Biochemist: Which surface does this nanobody cover on its target, a DUF2461 domain-containing protein from Bacteroidota?

Target sequence: MKNTLQFLSRLKSNNNREWFEKNKKQYEISNDETKALAASLESLIREFDELEPSGTKIYRIYRDVRFSNDKTPYKITRSMSFTRAGEERRGGYYVQIQPGQSFLATGFWGPEPADLLHIRKQISQDSEQLRKVLDGKSFKSYFGELYGDQLKTAPKGFEKDDPAIDLLRYKQFILTHSFTDEEVLAPNFASLVAAGYKKAMPFLNCMTEMLITDLNGVPLIR

Starting nanobody, numbered sequentially: QVQLVESGGGSVQAGGSLRLSCVASGDTFRLDYMGWFRQAPGKEREGVAALFTGDGGTYYADSVKGRFTVSLDNAKNTVYLQMNSLKPEDTALYYCAAVIFDHVNPLEPEDYGYWGQGTQVTVSA

Computed backbone of the complex, before any changes:
């Protein structure tokens, strides 16, 4: 990832179309590294999980000009995602590369209202397995707390004194882990990222099980 | 975790100015976008202005372009919203928000993961 970090650092100080065109070859070299990372991660993730055949996305470096009136046409980050296979809404994997600010994320972004309600019903009925995963010493040391704010009040249909109220107030369920630039530059960076995703499997499996079963544990998806 | 605290709201007559502040604390080193959102009574929350913390790129709703300016003081982890030429239609509860992902719509409330408590802005005719 050396050329990627170097290119993104230079782009930060030279974010304009003229500089980008002049440095297009360095972009292409850095983009080849990004593609190689995506291919390596897809292969490594498939050792422990199933990915959708066309679910790998490498996000474009171009900013959406419809929402910007600024002179910075390019992102100073690179990111990619991998969609887990199946109709089970099993979440996904994500990595974002930025000098000094690289991280992985995995979990369930912005679930549809029906799925969020179903997850909340499952957690309210029995939160012990999910708490055991989240409160695991090694797990908590690696991921910390779930990303994002919680509702200030109980979600509609749930009581303020629910024993699981702290979990019920999340609107999405995402784990994150940061990488130093030294880690991003390491020859084994793809393996470091994939190992982080693998550490999340107890959480991802727990959440998937809740999504694909009814409140009696009977499968909803055949 | 990130905490966001807004200040600077108040009452002002049309044509007046206010400056809102949002102080970020906690794990702020990974925040990609910080933005200002508002919600008038009976309306949905809407994007007002946002910036990308890495390079200071800014985004504005059409209704505030030329009147509002968003800025960042990295040393203080503080985002400002300078509101000039205020109109009664700008009356709302103003929220600061932040997100860590780079592929979001910077003015879309649904894309943001951290929110402040809000500060009231009231513009009299």
């Amino acid at each position: 990832m050396k050329n990627t970090l170097q290119f993104l650092s230079r782009l930060k100080s030279n974010n304009n179309r003229e500089w980008f065109e002049k440095n297009k070859k360095q972009y292409e070299i850095s983009n080849d590294e990004t593609k190689a990372l995506a291919a390596s991660l897809e292969s490594l993730i498939r050792e422990f999980d199933e990915l959708e055949p066309s679910g790998t996305k490498i996000y474009r470096i171009y900013r959406d000009v419809r929402f910007s009136n600024d002179k910075t046409p390019y992102k100073i980050t690179r990111s990619m995602s991998f969609t887990r296979a199946g109709e089970e809404r099993r979440g996904g994997y994500y990595v974002q590369i930025q000098p000094g600010q690289s991280f992985l994320a995995t979990g369930f972004w912005g679930p549809e209202p029906a799925d969020l309600l179903h997850i909340r019903k499952q957690i309210s009925q029995d939160s012990e397995q999910l708490r055991k995963v989240l409160d695991g010493k090694s797990f908590k040391s690696y991921f910390g707390e779930l990303y994002g704010d919680q509702l200030k009040t109980a979600p509609k249909g749930f009581e303020k004194d629910d024993p699981a109220i702290d979990l019920l107030r999340y609107k999405q369920f995402i784990l994150t882990h940061s990488f130093t630039d030294e880690e991003v530059l390491a020859p084994n960076f793809a393996s470091l990222v994939a190992a982080g995703y693998k550490k999340a499997m107890p959480f991802l499996n727990c959440m998937t099980e809740m999504l694909i079963t009814d409140l009696n544990g009977v499968p909803l998806i055949r | 975790q990130v905490q966001l605290v807004e200040s600077g709201g108040g009452s002002v007559q049309a044509g007046g100015s206010l400056r809102l502040s949002c102080v970020a604390s906690g794990d702020t080193f990974r925040l990609d976008y910080m933005g200002w959102f508002r919600q008038a009574p009976g309306k949905e929350r809407e994007g007002v202005a946002a910036l990308f913390t890495g390079d200071g790129g800014t985004y504005y709703a059409d209704s505030v372009k030329g009147r509002f300016t968003v800025s960042l003081d990295n040393a203080k982890n503080t985002v400002y919203l300078q509101m000039n030429s205020l109109k009664p239609e700008d009356t709302a509860l103003y929220y600061c928000a932040a997100v860590i992902f780079d592929h979001v719509n910077p003015l879309e409330p649904e894309d943001y993961g951290y929110w402040g408590q809000g500060t009231q802005v009231t513009v009299s005719a």

Structural biologist: It covers a patch of strands, including target Y94, Q96 and I174, and the loops carrying R63, F67 and Y147. All structures and binding outcomes here are computational estimates, and none has been measured.

Biochemist: Binder G57, in CDR2, only grazes target T72. Does G57→A improve predicted binding?

Structural biologist: Yes, and it becomes the incumbent. Alanine rests against target R63, while neighbouring CDR2 contacts rearrange. The methyl may fill a little space or steady the loop.

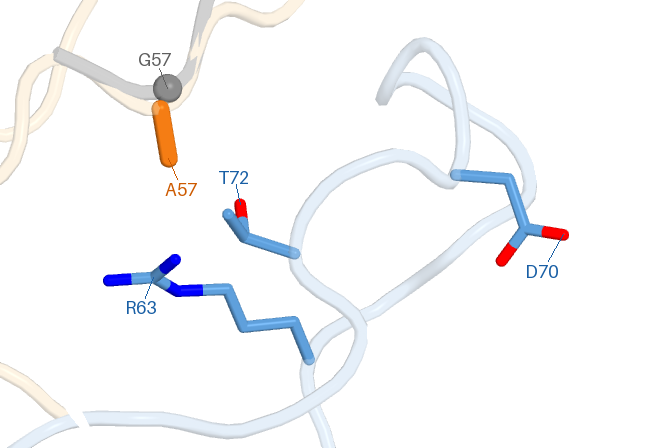
G57→A near target R63 and T72, with the old side chain gray, the new one orange and target residues blue. Dashes in these pictures mark polar contacts in a single prediction; the text follows the consensus of the predictions, so the two can differ.

Biochemist: Binder F52, also in CDR2, lies against target I76. Does F52→Y favour binding or disfavour it?

Structural biologist: It strongly disfavours it in the prediction, leaving no reliable pose. The added hydroxyl may be hard to accommodate.

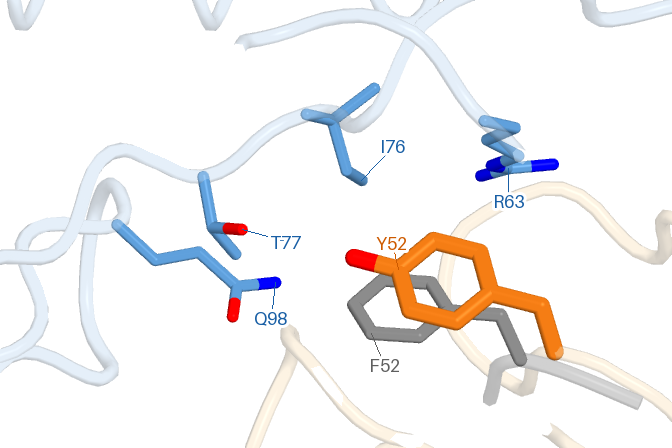
F52→Y near target R63, I76 and T77.

Biochemist: Now F52→Y comes with V104→D, at a CDR3 position without a lasting target contact. Which way does binding move?

Structural biologist: Sharply downward in the model, again without a dependable pose. Tyrosine alone does that, so this says little about the aspartate.

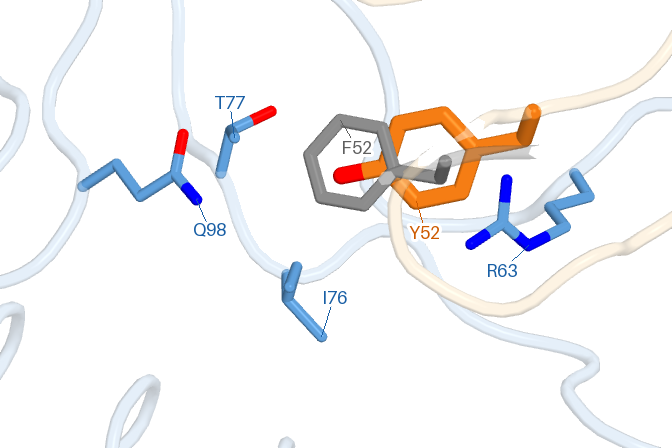
F52→Y near target I76, T77 and Q98.

Biochemist: The next step pairs Y59→F with F101→D. Binder Y59, in CDR2, hydrogen-bonds to target R63 and touches F67 and S68. Binder F101, in CDR3, nestles among target Y94, F103, A105, W109, Y147 and I174. Is binding tighter than the incumbent's?

Structural biologist: No, it is predicted to be far weaker, with no convincing pose. Placing a charge in that hydrophobic pocket is probably costly, though the lost hydroxyl could contribute.

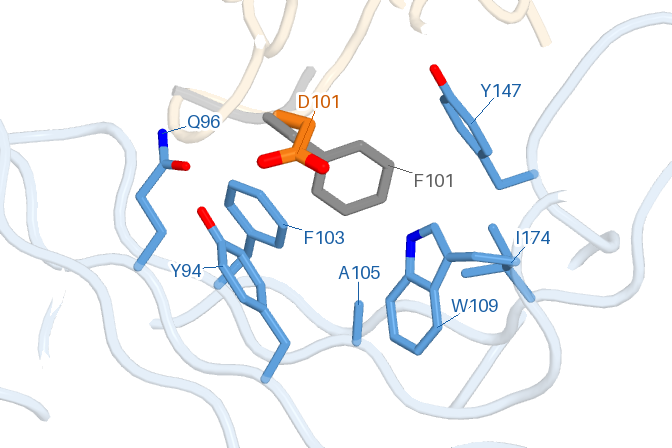
F101→D overlaid near target Y94, W109 and I174.

Biochemist: Binder D32, in CDR1, hydrogen-bonds to target Q96. Is D32→N enhancing, neutral or detrimental?

Structural biologist: Enhancing, by prediction, so it joins A57 in the incumbent. Asparagine bonds to target Q98 instead. A neutral amide, able to donate and accept hydrogen bonds, may suit these glutamines better than a charge.

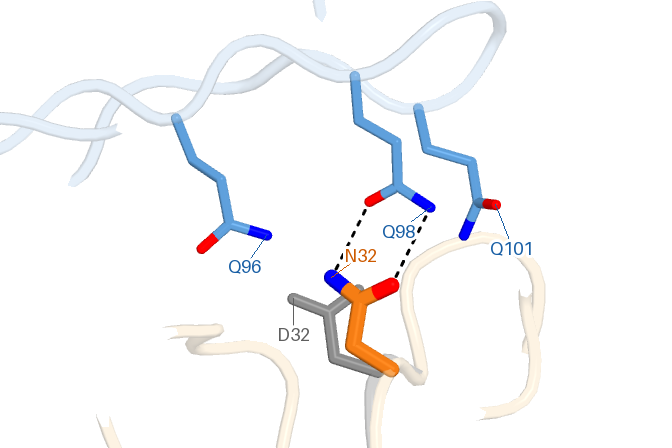
D32→N near target Q96 and Q98.

Biochemist: Binder F52 still touches target I76. Does F52→Y improve binding on this background?

Structural biologist: No, computed binding worsens, though a pose survives. Tyrosine contacts target R63 and I76, while binder D55 loses I76. The hydroxyl may disturb local packing.

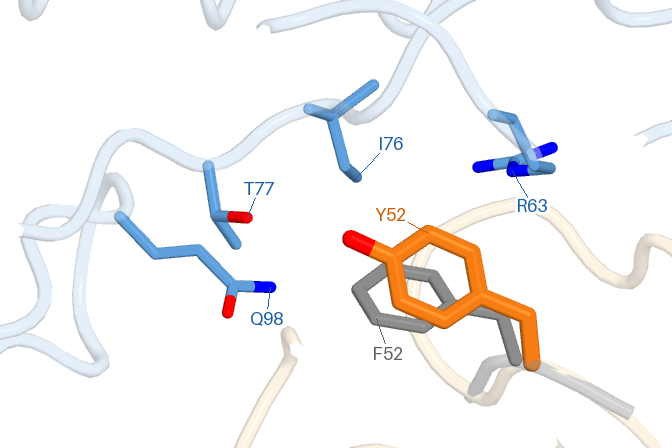
F52→Y near target R63 and I76.

Biochemist: Consider F101→Q with N105→S, changing the ring in the hydrophobic pocket and a CDR3 residue against target F67. Favourable or unfavourable?

Structural biologist: Very unfavourable in the prediction, and no trustworthy pose emerges. Both polar replacements of F101 accompany a collapse, which suggests the ring matters, but neither is tested alone.

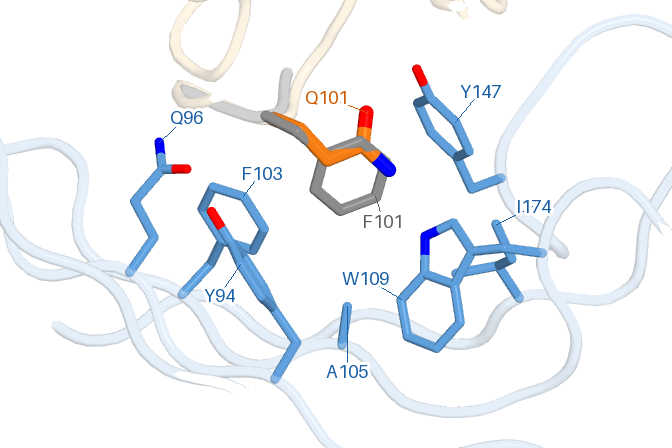
F101→Q overlaid near target Y94, F103 and W109.

Biochemist: Binder V104 has no stable target partner. In which direction does V104→D alone move binding?

Structural biologist: Neither, to any appreciable extent in the model, so the incumbent stays. Aspartate forms salt bridges with target K57 and K75, but binder D102 loses hydrogen bonds to target T77 and Y94. Gains and losses may cancel.

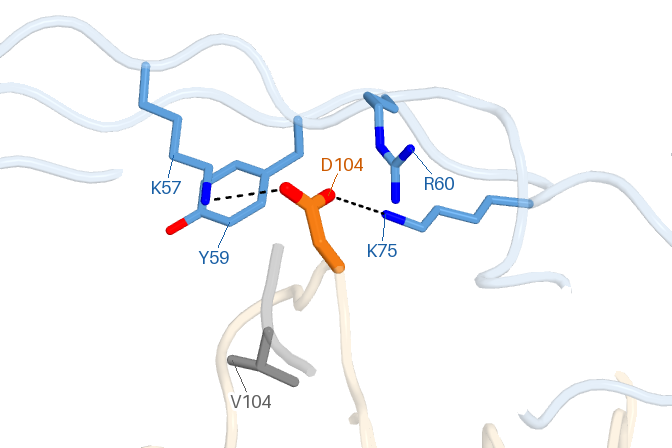
V104→D overlaid near target K57 and K75.

Biochemist: Binder F52 leans on target I76, and binder A57 now only skims target R63 and T72. Does F52→N with A57→S bind more tightly?

Structural biologist: No, predicted binding is essentially unchanged, and neither is kept. Asparagine hardly reaches the target, while serine hydrogen-bonds to R63 and T72, perhaps offsetting the lost packing.

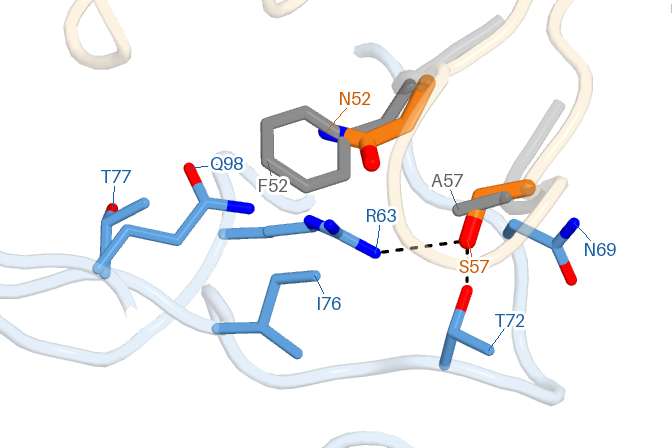
F52→N and A57→S near target R63, T72 and I76.

Biochemist: Binder F29, in CDR1, touches target S178 and bonds through its backbone to Q101. How would you classify F29→N?

Structural biologist: Neutral, as computed, so it is not adopted. The backbone bond persists and the S178 contact goes, suggesting that this ring adds little.

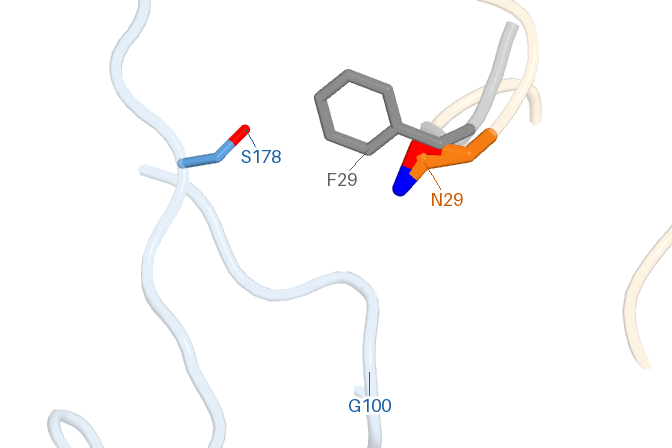
F29→N near target G100 and S178.

Biochemist: In CDR3, binder H103 touches target Y59 and Y94, hydrogen-bonding to the latter. Binder Y114 lies along target Y147, G148 and D149, bonding to the G148 backbone. Does H103→V with Y114→I improve binding?

Structural biologist: Yes, the prediction improves, and both enter the incumbent. Valine's backbone bonds to target K75, isoleucine rests on D149, and binder Q1 gains a backbone bond to G148. Smaller, branched side chains may let CDR3 settle differently, but neither mutation can be credited separately.

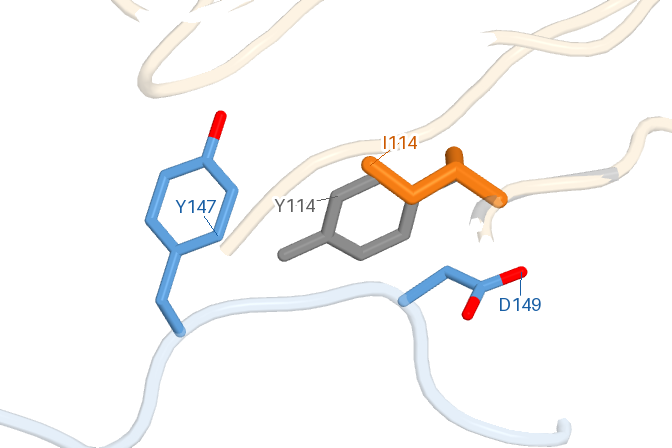
Y114→I overlaid near target Y147 and D149.

Biochemist: Binder F52 now contacts target I76 and T77, and the backbone of G113, in CDR3, bonds to target Q172. Does F52→N with G113→A favour binding?

Structural biologist: It disfavours it, according to the model. Asparagine just brushes target R63, and alanine loses the Q172 bond. Either could be responsible, and this time there is no S57 to offer compensating bonds.

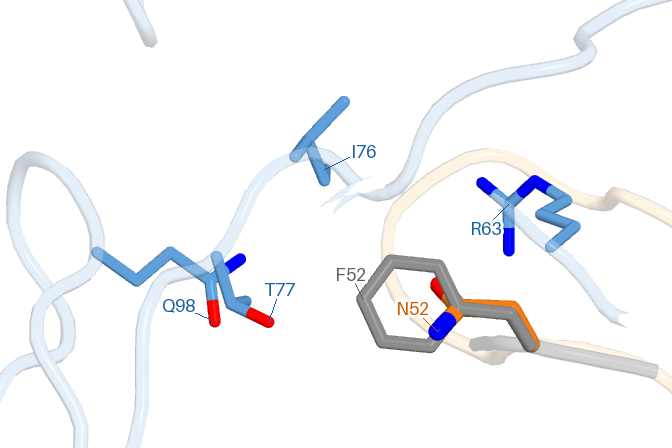
F52→N near target R63, I76 and T77.

Biochemist: Binder A57 sits against target R63. Which way does A57→K shift binding?

Structural biologist: Downward, in the prediction. Lysine keeps that contact and adds hydrogen bonds to target S68 and T72, while binder G113 loses its bond to target Q172. A long, positive side chain beside arginine may cost more than the new bonds repay.

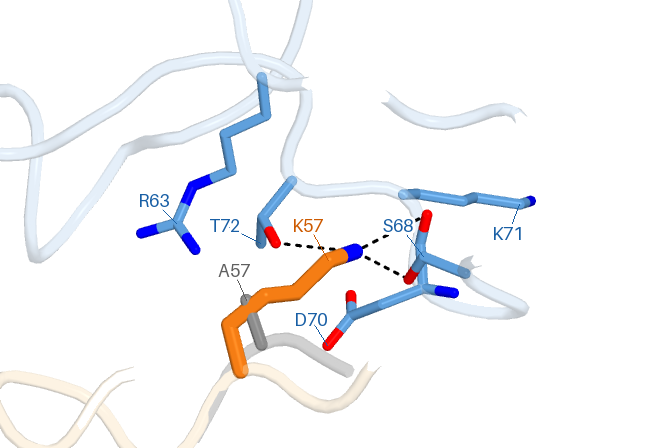
A57→K near target R63, S68 and T72.

Biochemist: Binder N32 now hydrogen-bonds to target Q96. Does N32→R bind more tightly than the incumbent?

Structural biologist: No, modelled binding is far weaker, with no credible pose. Arginine is probably too bulky for a site that accommodates aspartate and asparagine.

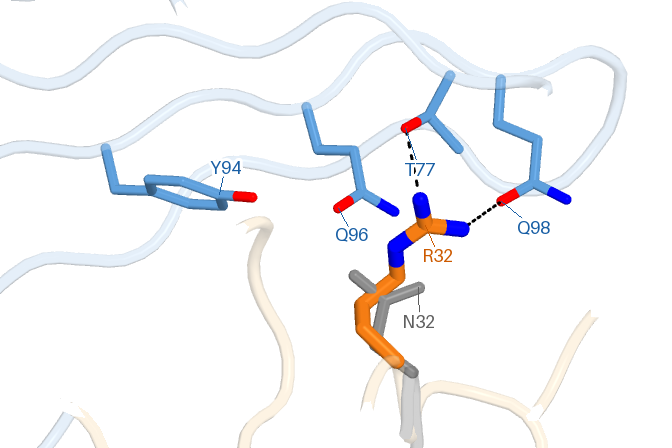
N32→R near target Y94, Q96 and Q98.

Biochemist: Which design comes out best overall?

Structural biologist: The one carrying G57→A, D32→N, H103→V and Y114→I. Its predicted binding is far better than the start's, with a confidently modelled interface.

Final sequence: QVQLVESGGGSVQAGGSLRLSCVASGDTFRLNYMGWFRQAPGKEREGVAALFTGDGATYYADSVKGRFTVSLDNAKNTVYLQMNSLKPEDTALYYCAAVIFDVVNPLEPEDYGIWGQGTQVTVSA

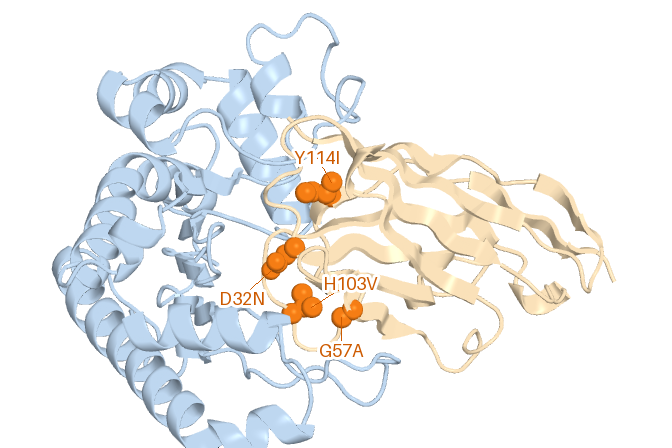
The final complex, with the target pale blue, the binder pale orange and the changed side chains as orange spheres.

Biochemist: What does this target want from a binder?

Structural biologist: The predictions favour an aromatic ring at binder position 101 against target Y94, W109 and I174, a small neutral amide at 32 beside target Q96, and a small side chain at 57 near target R63. Phenylalanine suits binder position 52, against target I76, although asparagine is tolerated together with S57. Valine at 103 and isoleucine at 114 are favoured as a pair.

Other modelled contacts worth preserving are binder R30 with target T176 and S178, binder D55 and Y59 with target R63, and binder D102 with target K75. The predictions argue against tyrosine at 52, long positive residues at 32 or 57, and probably polar residues at 101. Extra salt bridges or hydrogen bonds do not by themselves bring a predicted gain.